Shaping a minibinder for a myosin motor domain

A methionine juts from a helix of this target, a myosin motor domain-containing protein from Euteleostomi, amid a nonpolar patch beside an exposed strand edge. The starting minibinder pairs its second strand with that edge and lays a helix alongside. All structures and binding effects here, however believable, come from calculation and not from measurement.

Target: MASGDAEMAVFGEAAPYLRKSEKERIAAQNKPFDAKSSVFVAHAKESFVKGTVQSRESGKTLTVKEDQVFSMNPPKYDKIEDMAMMTHLHEPAVLYNLKERYAAWMIYTYSGLFCVTVNPYKWLPVYNPEVVLAYRGKKRQEAPPHIFSISDNAYQSMLTDRENQSILITGESGAGKTVNTKRVIQYFATIAASGDKKKETASGKMQVN

Starting binder: MRRRRYAELTFEVRFRDDGDATRSRLSIVDEDPDDELLELAQDFIEAFERNHGLRVEASFSRIED

Predicted starting complex, target first:
């Protein structure tokens, strides 16, 4: 496979908000990791914290119940795009992954059939028309997580495969759901507006590639 | 407890393939749609009909009423 950063060029300024760099991916592969001792531990204040399993003399060991200890995934899974692909899939791993992605302003993450979003409470350059066009016609696996991938799959299935499509947007305390619905309809409008005009230039466009 | 209201916004497209009429739809289920969302929906309909030469029938219905 060619360099991962080269594949992201089509997303322009959005690229760093959609996928970690090739440098970061390689660095994570090289991080030391001890699967038997690296764990999350239930924590009254922080919900879960990272820990390392220690072996201690009697009476000096921090002891927790086994059901309060959860195995960590290796660092190569950090910021994973689809959480269903984790080796250890549990609440601490999910929260850790979402937290790490959000810290990088990667607000979309797949979890199997679902696209999980975390409201950034600011504008990110991930909704520009060039990003819309970069998702057009791409399968879910061919692009980083984004509501535009969900939108395009539904649009293309309705239009080309003549299959009814339904997008369910759910969540707590409504502030983000209507925004996400607007992004879906914005996607539809943008793709629809570029259709026939692209046909007229498509013979030239097709000869470019 | 059930103060949440969901609405379904549906876009149905009619196709004419070899004399046969077929239909498919896009539906979005959300809560509490506002006027801006409905304006975006109208923008989509207008662009779609203009650029594909197809008709879009849109409907809006509340689910929990």
């Amino acid at each position: 496979m060619a360099s991962g950063d080269a594949e992201m060029a089509v997303f322009g300024e959005a690229a760093p908000y959609l996928r970690k760099s090739e440098k970061e991916r390689i660095a994570a592969q090289n991080k030391p990791f001890d699967a038997k001792s690296s764990v999350f531990v239930a924590h009254a204040k922080e919900s879960f914290v990272k820990g390392t399993v220690q072996s201690r003399e009697s009476g000096k060991t921090l002891t927790v119940k086994e059901d309060q200890v959860f195995s960590m995934n290796p660092p190569k899974y950090d910021k994973i795009e689809d959480m269903a692909m984790m080796t250890h899939l549990h609440e601490p791993a999910v929260l850790y992954n979402l937290k790490e992605r959000y810290a990088a302003w990667m607000i979309y993450t797949y979890s199997g059939l679902f696209c999980v979003t975390v409201n950034p409470y600011k504008w990110l350059p991930v909704y520009n028309p060039e990003v819309v066009l970069a998702y057009r016609g791409k399968k879910r696996q061919e692009a980083p997580p984004h509501i535009f991938s969900i939108s395009d799959n539904a649009y293309q299935s309705m239009l080309t495969d003549r299959e009814n499509q339904s997008i369910l947007i759910t969540g707590e305390s409504g502030a983000g759901k209507t925004v996400n619905t607007k992004r879906v309809i914005q996607y539809f409008a943008t793709i629809a507006a570029s259709g026939d005009k692209k046909k007229e230039t498509a013979s030239g466009k097709m000869q470019v590639n | 407890m059930r103060r949440r209201r969901y609405a379904e916004l549906t876009f149905e497209v009619r196709f004419r393939d070899d004399g046969d009429a077929t239909r498919s739809r896009l539906s979005i289920v959300d809560e509490d749609p506002d006027d801006e969302l409905l304006e975006l929906a109208q923008d989509f309909i207008e662009a779609f009909e203009r650029n594909h030469g197809l008709r879009v029938e849109a409907s809006f219905s509340r689910i929990e009423d």

Residues numbered up to 65 are the binder's, and higher numbers are the target's. Each variant is built on the current lead and compared with it.

What happens with Leu26Ser + Phe48Met + His52Asn? Leu26, on the pairing strand, touches the target's Ala154, Tyr155, Met158, Gln165 and Phe188. On the helix, Phe48 touches Tyr155, Met158, Leu159 and Ala192, and His52 meets Leu159. The variant is predicted to bind much more weakly. Ser26 has no lasting contact, Met48 keeps only Tyr155 and Ala192, Asn52 leaves Leu159, and the binder shifts. Smaller side chains probably leave the nonpolar patch underfilled.

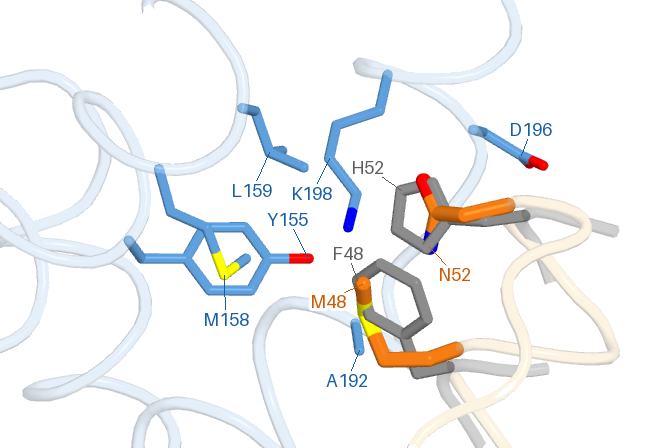
Phe48Met and His52Asn near Tyr155, Met158, Leu159 and Ala192, with old side chains gray, new ones orange and target residues blue. The close-ups each come from a single predicted structure, whose polar contacts are dashed; some don't hold up in repeat predictions, and the text doesn't count them.

How does Arg25Glu + Phe44Asn + Asn51Arg fare? Arg25 pairs with the target's Gln165 and contacts Asn164. Helix residue Phe44 covers Tyr155, Phe188, Ala189 and Ala192, while Asn51 hydrogen-bonds to the backbone of Ala192 and Ala193. The calculation strongly disfavors the variant. It finds no reliable placement, so new contacts are unknown, though a polar amide seems ill suited to Phe44's greasy surroundings.

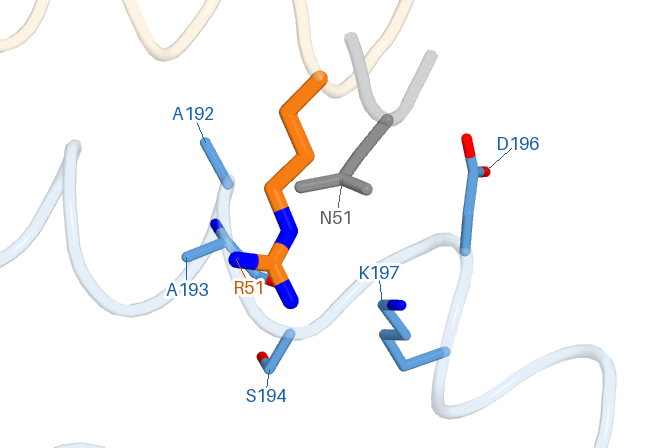
Asn51Arg near Ala192, Ala193 and Asp196, with the variant laid onto the earlier pose.

What of Ser24Gly + Leu26Phe, both on the pairing strand? Ser24 touches the target's Met158 and Arg162 and hydrogen-bonds to the Met158 backbone, while Leu26 fills the patch. The pair is predicted to be harmful. Gly24 makes almost no contact, Phe26 misses Ala154 and Gln165, and Val29 loses its pairing with Ile169. Flexible glycine and a bulky ring may both unsettle the strand.

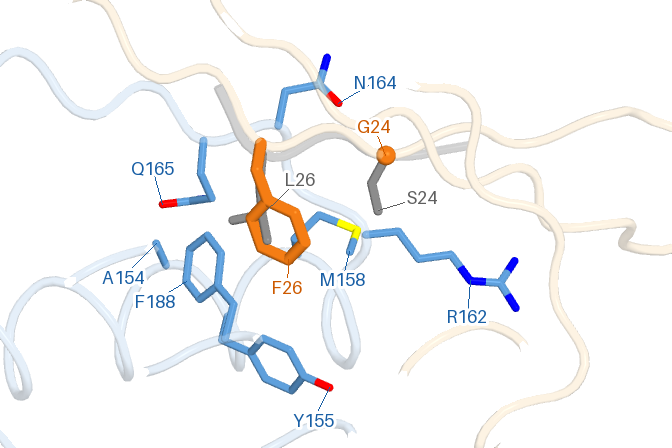
Ser24Gly and Leu26Phe among Tyr155, Met158, Arg162 and Phe188.

What does Glu31Trp + Leu40Ala + Ala41Val do? Loop residue Glu31 forms a salt bridge with the target's Lys177 and hydrogen bonds with Gly174 and Thr178. On the helix, Leu40 touches Lys182 and Ile185, and Ala41 grazes Ile185. Predicted binding is far weaker. Trp31 merely rests against Lys177, and Ala40 and Val41 reach only Ile185. Lost polar bonds and thinner helix packing could both contribute.

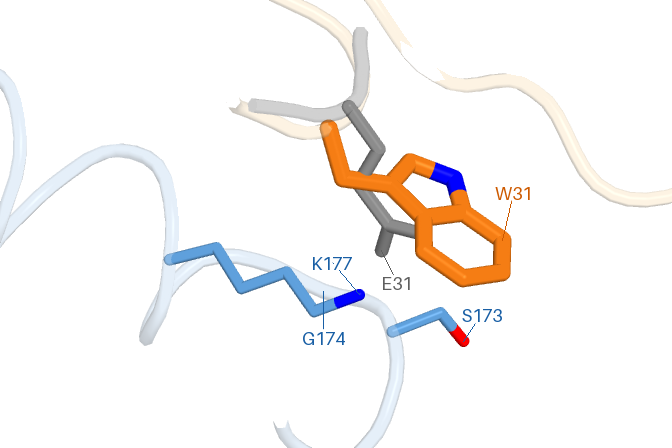
Glu31Trp beside Ser173, Gly174 and Lys177.

Where does Phe15Gln + Asp30Gln + His52Ile lead? Phe15, on the first strand, lies against the target's Leu159 and Arg162. Asp30, on the second, touches Lys177 and hydrogen-bonds to Thr178 and Thr181, and His52 meets Leu159. The calculation disfavors this set. Gln15 adds hydrogen bonds to both neighbors and Gln30 keeps those to the threonines, but Ile52 leaves Leu159 and the binder moves. Extra hydrogen bonds apparently do not make up for the packing lost.

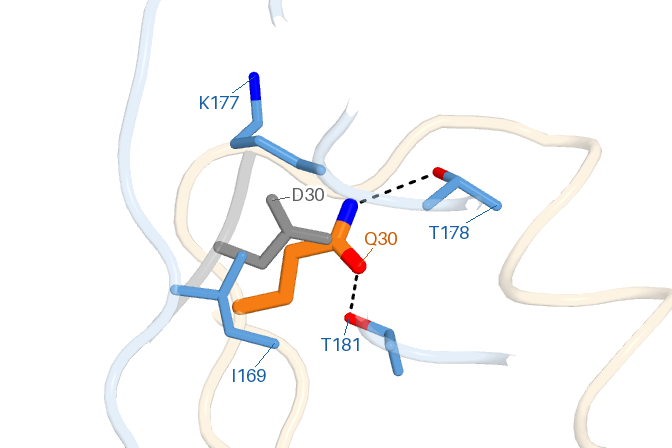
Asp30Gln near Lys177, Thr178 and Thr181.

How about Asp30Thr + Phe44Leu + His52Tyr? The old residues hold the target's threonine pair, the surface around Tyr155 and Phe188, and Leu159, respectively. These swaps are predicted to be very harmful. Thr30 retains only Thr181, Leu44 trades Tyr155 and Ala192 for Ile185, and Tyr52 leaves Leu159 to hydrogen-bond with Tyr155. Leucine may be too small to span the surface that the ring covers.

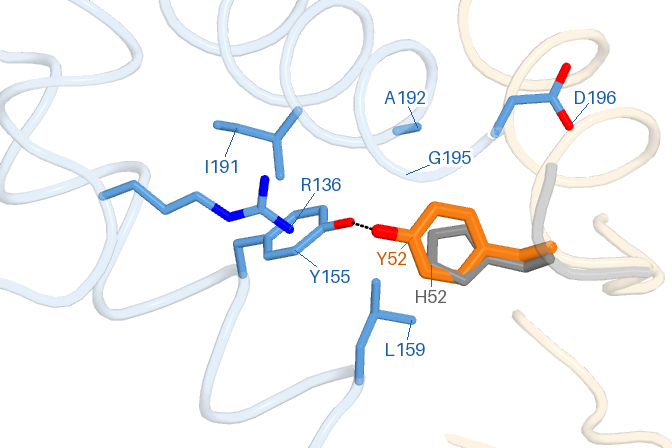
His52Tyr among Tyr155, Leu159, Ala192 and Gly195.

What comes of Leu26Met + Glu31Asp + Asp43Trp? Leu26 sits in the patch, Glu31 bonds to the target's loop around Lys177, and Asp43 on the helix hardly reaches Ala189. The variant is predicted to bind more weakly. Met26 gains Ile167 but loses Tyr155, Asp31 keeps only the salt bridge, and Trp43 leans on Ala189. Val29 again lets go of Ile169, suggesting that even conservative swaps can disturb the strand's fit.

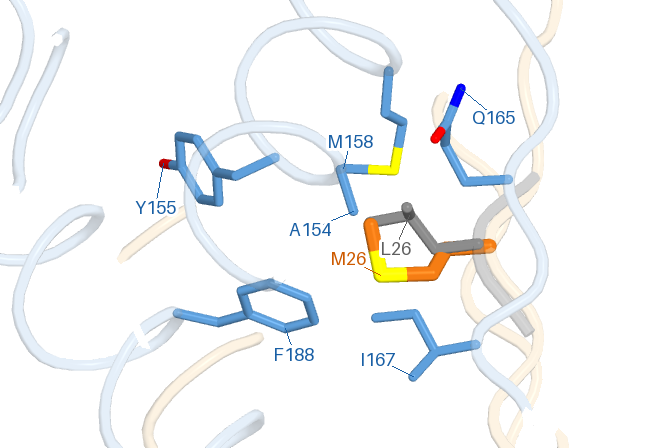
Leu26Met among Tyr155, Met158, Ile167 and Phe188.

What is the effect of Phe15Tyr + Glu31Arg + Phe48His? Both phenylalanines touch the target's Leu159, with Phe48 also spanning Tyr155, Met158 and Ala192, and Glu31 pairs with Lys177. The calculation disfavors this by a wide margin. Tyr15 keeps only Arg162, His48 only Tyr155, and Arg31 just brushes Ser173 as the binder shifts. More polar rings probably suit the patch poorly, and arginine may be repelled by Lys177.

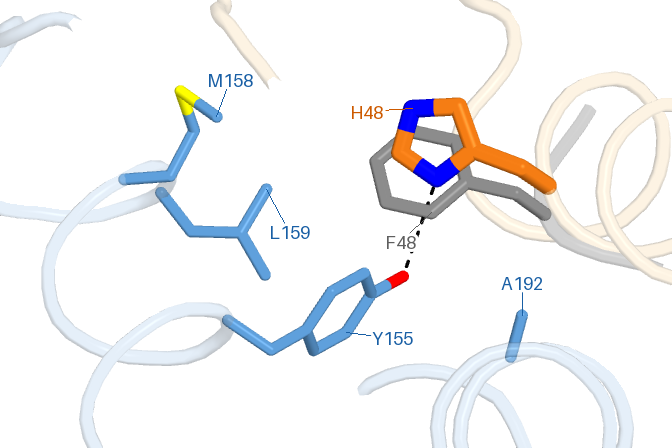
Phe48His near Tyr155, Met158, Leu159 and Ala192.

How does Tyr6Trp + Phe15Met + Asp17Phe turn out? Loop residue Tyr6 skims the target's Ile169, Phe15 covers Leu159 and Arg162, and Asp17 forms a salt bridge with Arg162. A large drop in binding is predicted. In a shifted pose, Trp6 reaches Thr170, Met15 loses Leu159, and Phe17 finds no stable partner. Giving up both ring and charge likely loosens the first strand's hold.

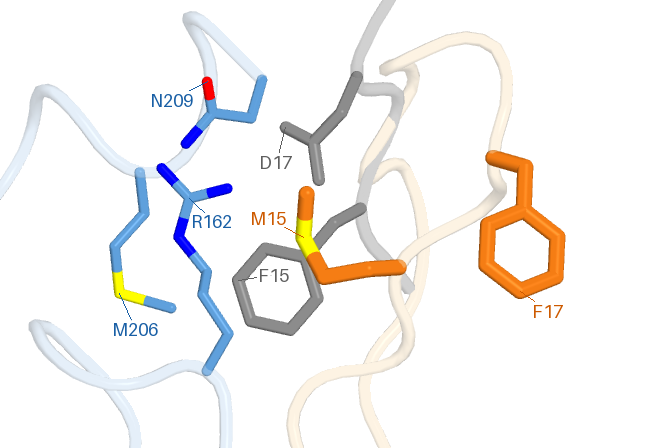
Phe15Met and Asp17Phe near Arg162, with the old binder laid onto the new pose.

What follows from Thr22Gln + Leu37Thr + Phe44Met? Thr22 hydrogen-bonds to the target's Arg162, helix residue Leu37 touches Thr181, Lys182 and Ile185, and Phe44 lies over Tyr155 and Phe188. The combination is strongly disfavored by the calculation. The binder moves, Gln22 loses the hydrogen bond, and Thr37 keeps only Lys182. Met44, like leucine earlier, misses Tyr155 and Ala192, which again suggests a need for the ring.

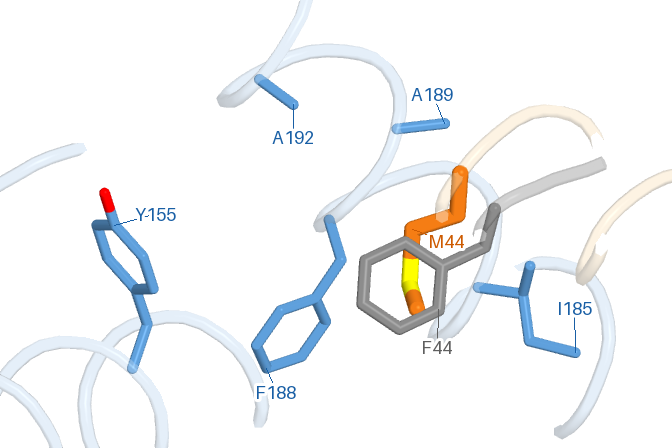
Phe44Met among Tyr155, Ile185, Phe188 and Ala192.

What about Asn51Tyr + His52Val at the helix end? Asn51 bonds to the target's backbone at Ala192 and Ala193, and His52 touches Leu159. Much weaker binding is predicted. Tyr51 rests on the alanines without hydrogen bonds, Val52 leaves Leu159, and Leu26 loses Tyr155. Changes here seem to spread into the central packing.

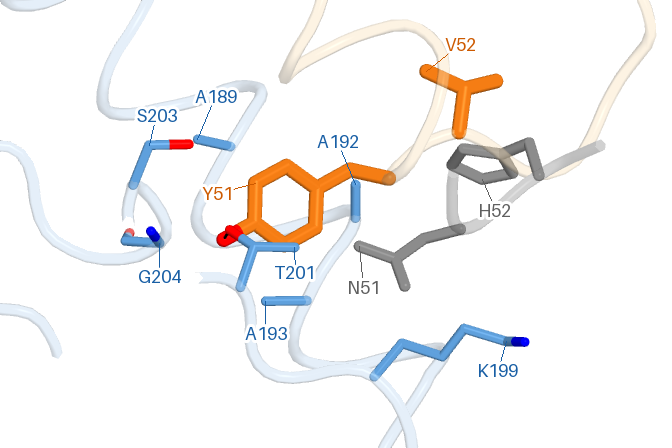
Asn51Tyr and His52Val near Ala189, Ala192 and Ala193.

How is Leu9Ala + Ser24Met + Asp32Thr judged? Leu9 and Asp32 only graze the target's Ile185 and Thr178, while Ser24 contacts Met158 and Arg162. The swaps are predicted to be harmful. Ala9 and Thr32 offer little contact, and Met24 reaches Gln165, Ile167 and Phe188, normally Leu26's neighborhood. The binder shifts, perhaps because methionine draws the strand out of alignment.

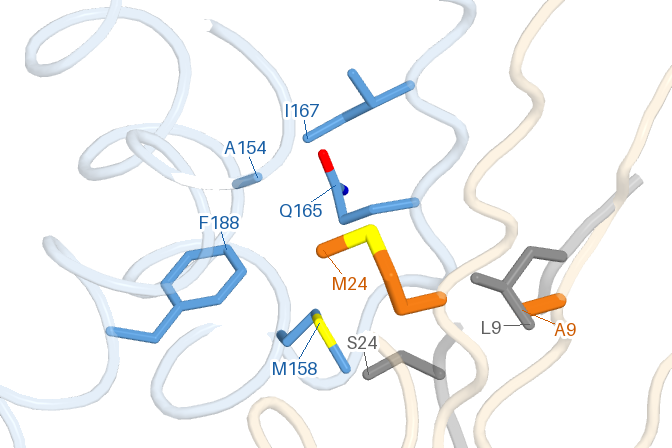
Ser24Met and Leu9Ala, with Met158, Ile167 and Phe188 drawn and the old binder laid onto the new pose.

What does Arg23Glu + Ser27Thr bring? Arg23 lies just within reach of the target's Arg162 and Asn164, and Ser27 pairs with Gln165 and Ile167 while touching Ser166. The change is predicted to be harmless but no gain, so the starting design remains the current lead. Contacts stay the same, probably because position 23 is peripheral and position 27 works mainly through its backbone.

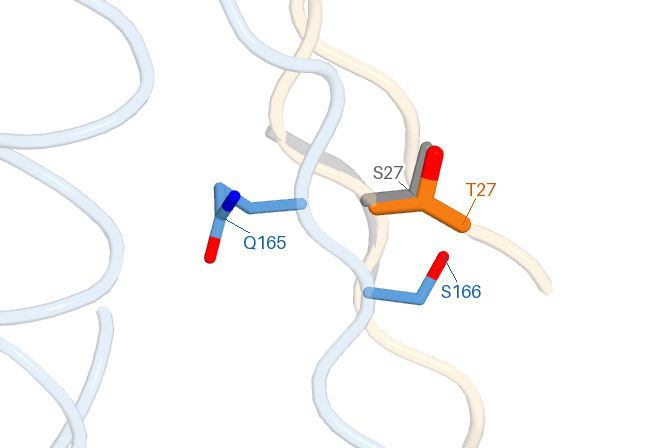
Ser27Thr beside Gln165 and Ser166.

What happens with Ser24Arg + Asn51His? Both old side chains hydrogen-bond to the target's backbone, Ser24 at Met158 and Asn51 at Ala192 and Ala193. The variant is predicted to bind more tightly and becomes the current lead. Arg24 lies along Met158 and Arg162 and bonds to the Arg162 backbone, His51 touches Gly195, and Phe15 gains Met158, although Glu31's salt bridge goes. Unlike glycine or methionine, arginine offers both a long packing stem and a hydrogen-bonding tip, which may explain the gain, but His51 could share the credit.

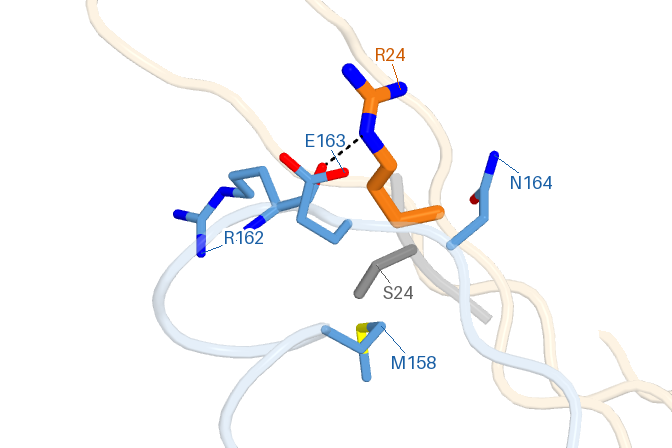
Ser24Arg beside Met158, Arg162 and Asn164.

How does Val29Ile + Leu37Ala + Ile63Leu fare? Val29 pairs with the target's Ile167 and Ile169 and touches Leu168. Leu37 now contacts Thr178, Thr181, Lys182 and Ile185, while Ile63 has no regular partner. The calculation favors the variant, making it the current lead. Ile29 keeps the same partners, Ala37 touches only Lys182, and Leu63 remains uninvolved, while His51 gains a hydrogen bond to the Ala193 backbone. Isoleucine may cover Leu168 better, but the contacts do not clearly explain the result.

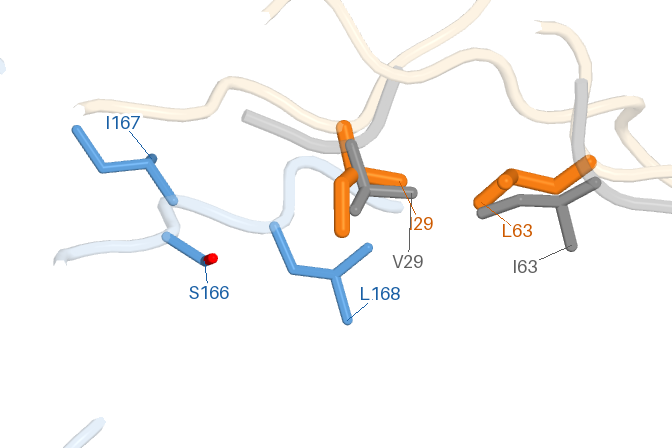
Val29Ile and Ile63Leu, with Ser166, Ile167 and Leu168 drawn.

That variant is the best overall. It carries Ser24Arg + Val29Ile + Leu37Ala + Asn51His + Ile63Leu, has a confidently modelled interface, and is predicted to bind much more tightly than the start.

Final binder: MRRRRYAELTFEVRFRDDGDATRRRLSIIDEDPDDEALELAQDFIEAFERHHGLRVEASFSRLED

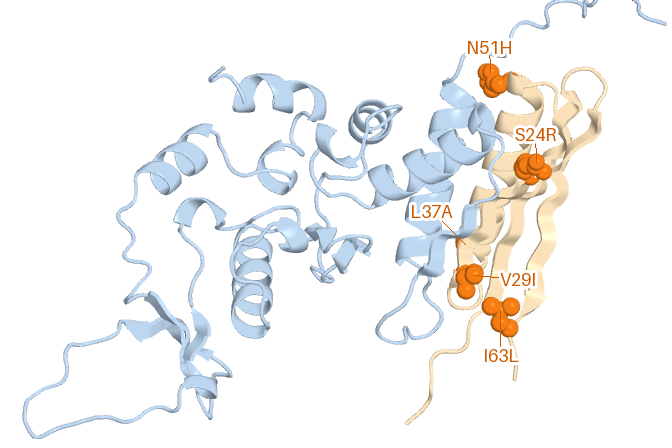
The final complex, with the target pale blue, the binder pale orange and side chains that differ from the start as orange spheres.

What does this target want? The predictions favor a binder strand, positions 25 to 29, paired with the target's Gln165 to Ile169. They favor Leu26, Phe44 and Phe48 over the patch of Tyr155, Met158 and Phe188, Phe15 and His52 against Leu159, and nonpolar Ile28 and Leu40 against Ile185. At the rim, the favored design has acids at 17, 34 and 36 facing Arg162 and Lys182, hydrogen-bonding Asp30 and Glu31, arginine at 24 and histidine at 51. Position 27 tolerates threonine, and 37 can be as small as alanine. Since swaps always come in groups, individual roles remain inferences, but the predictions argue against replacing Leu26, shrinking the phenylalanines or making them polar, and giving up the contact with Leu159.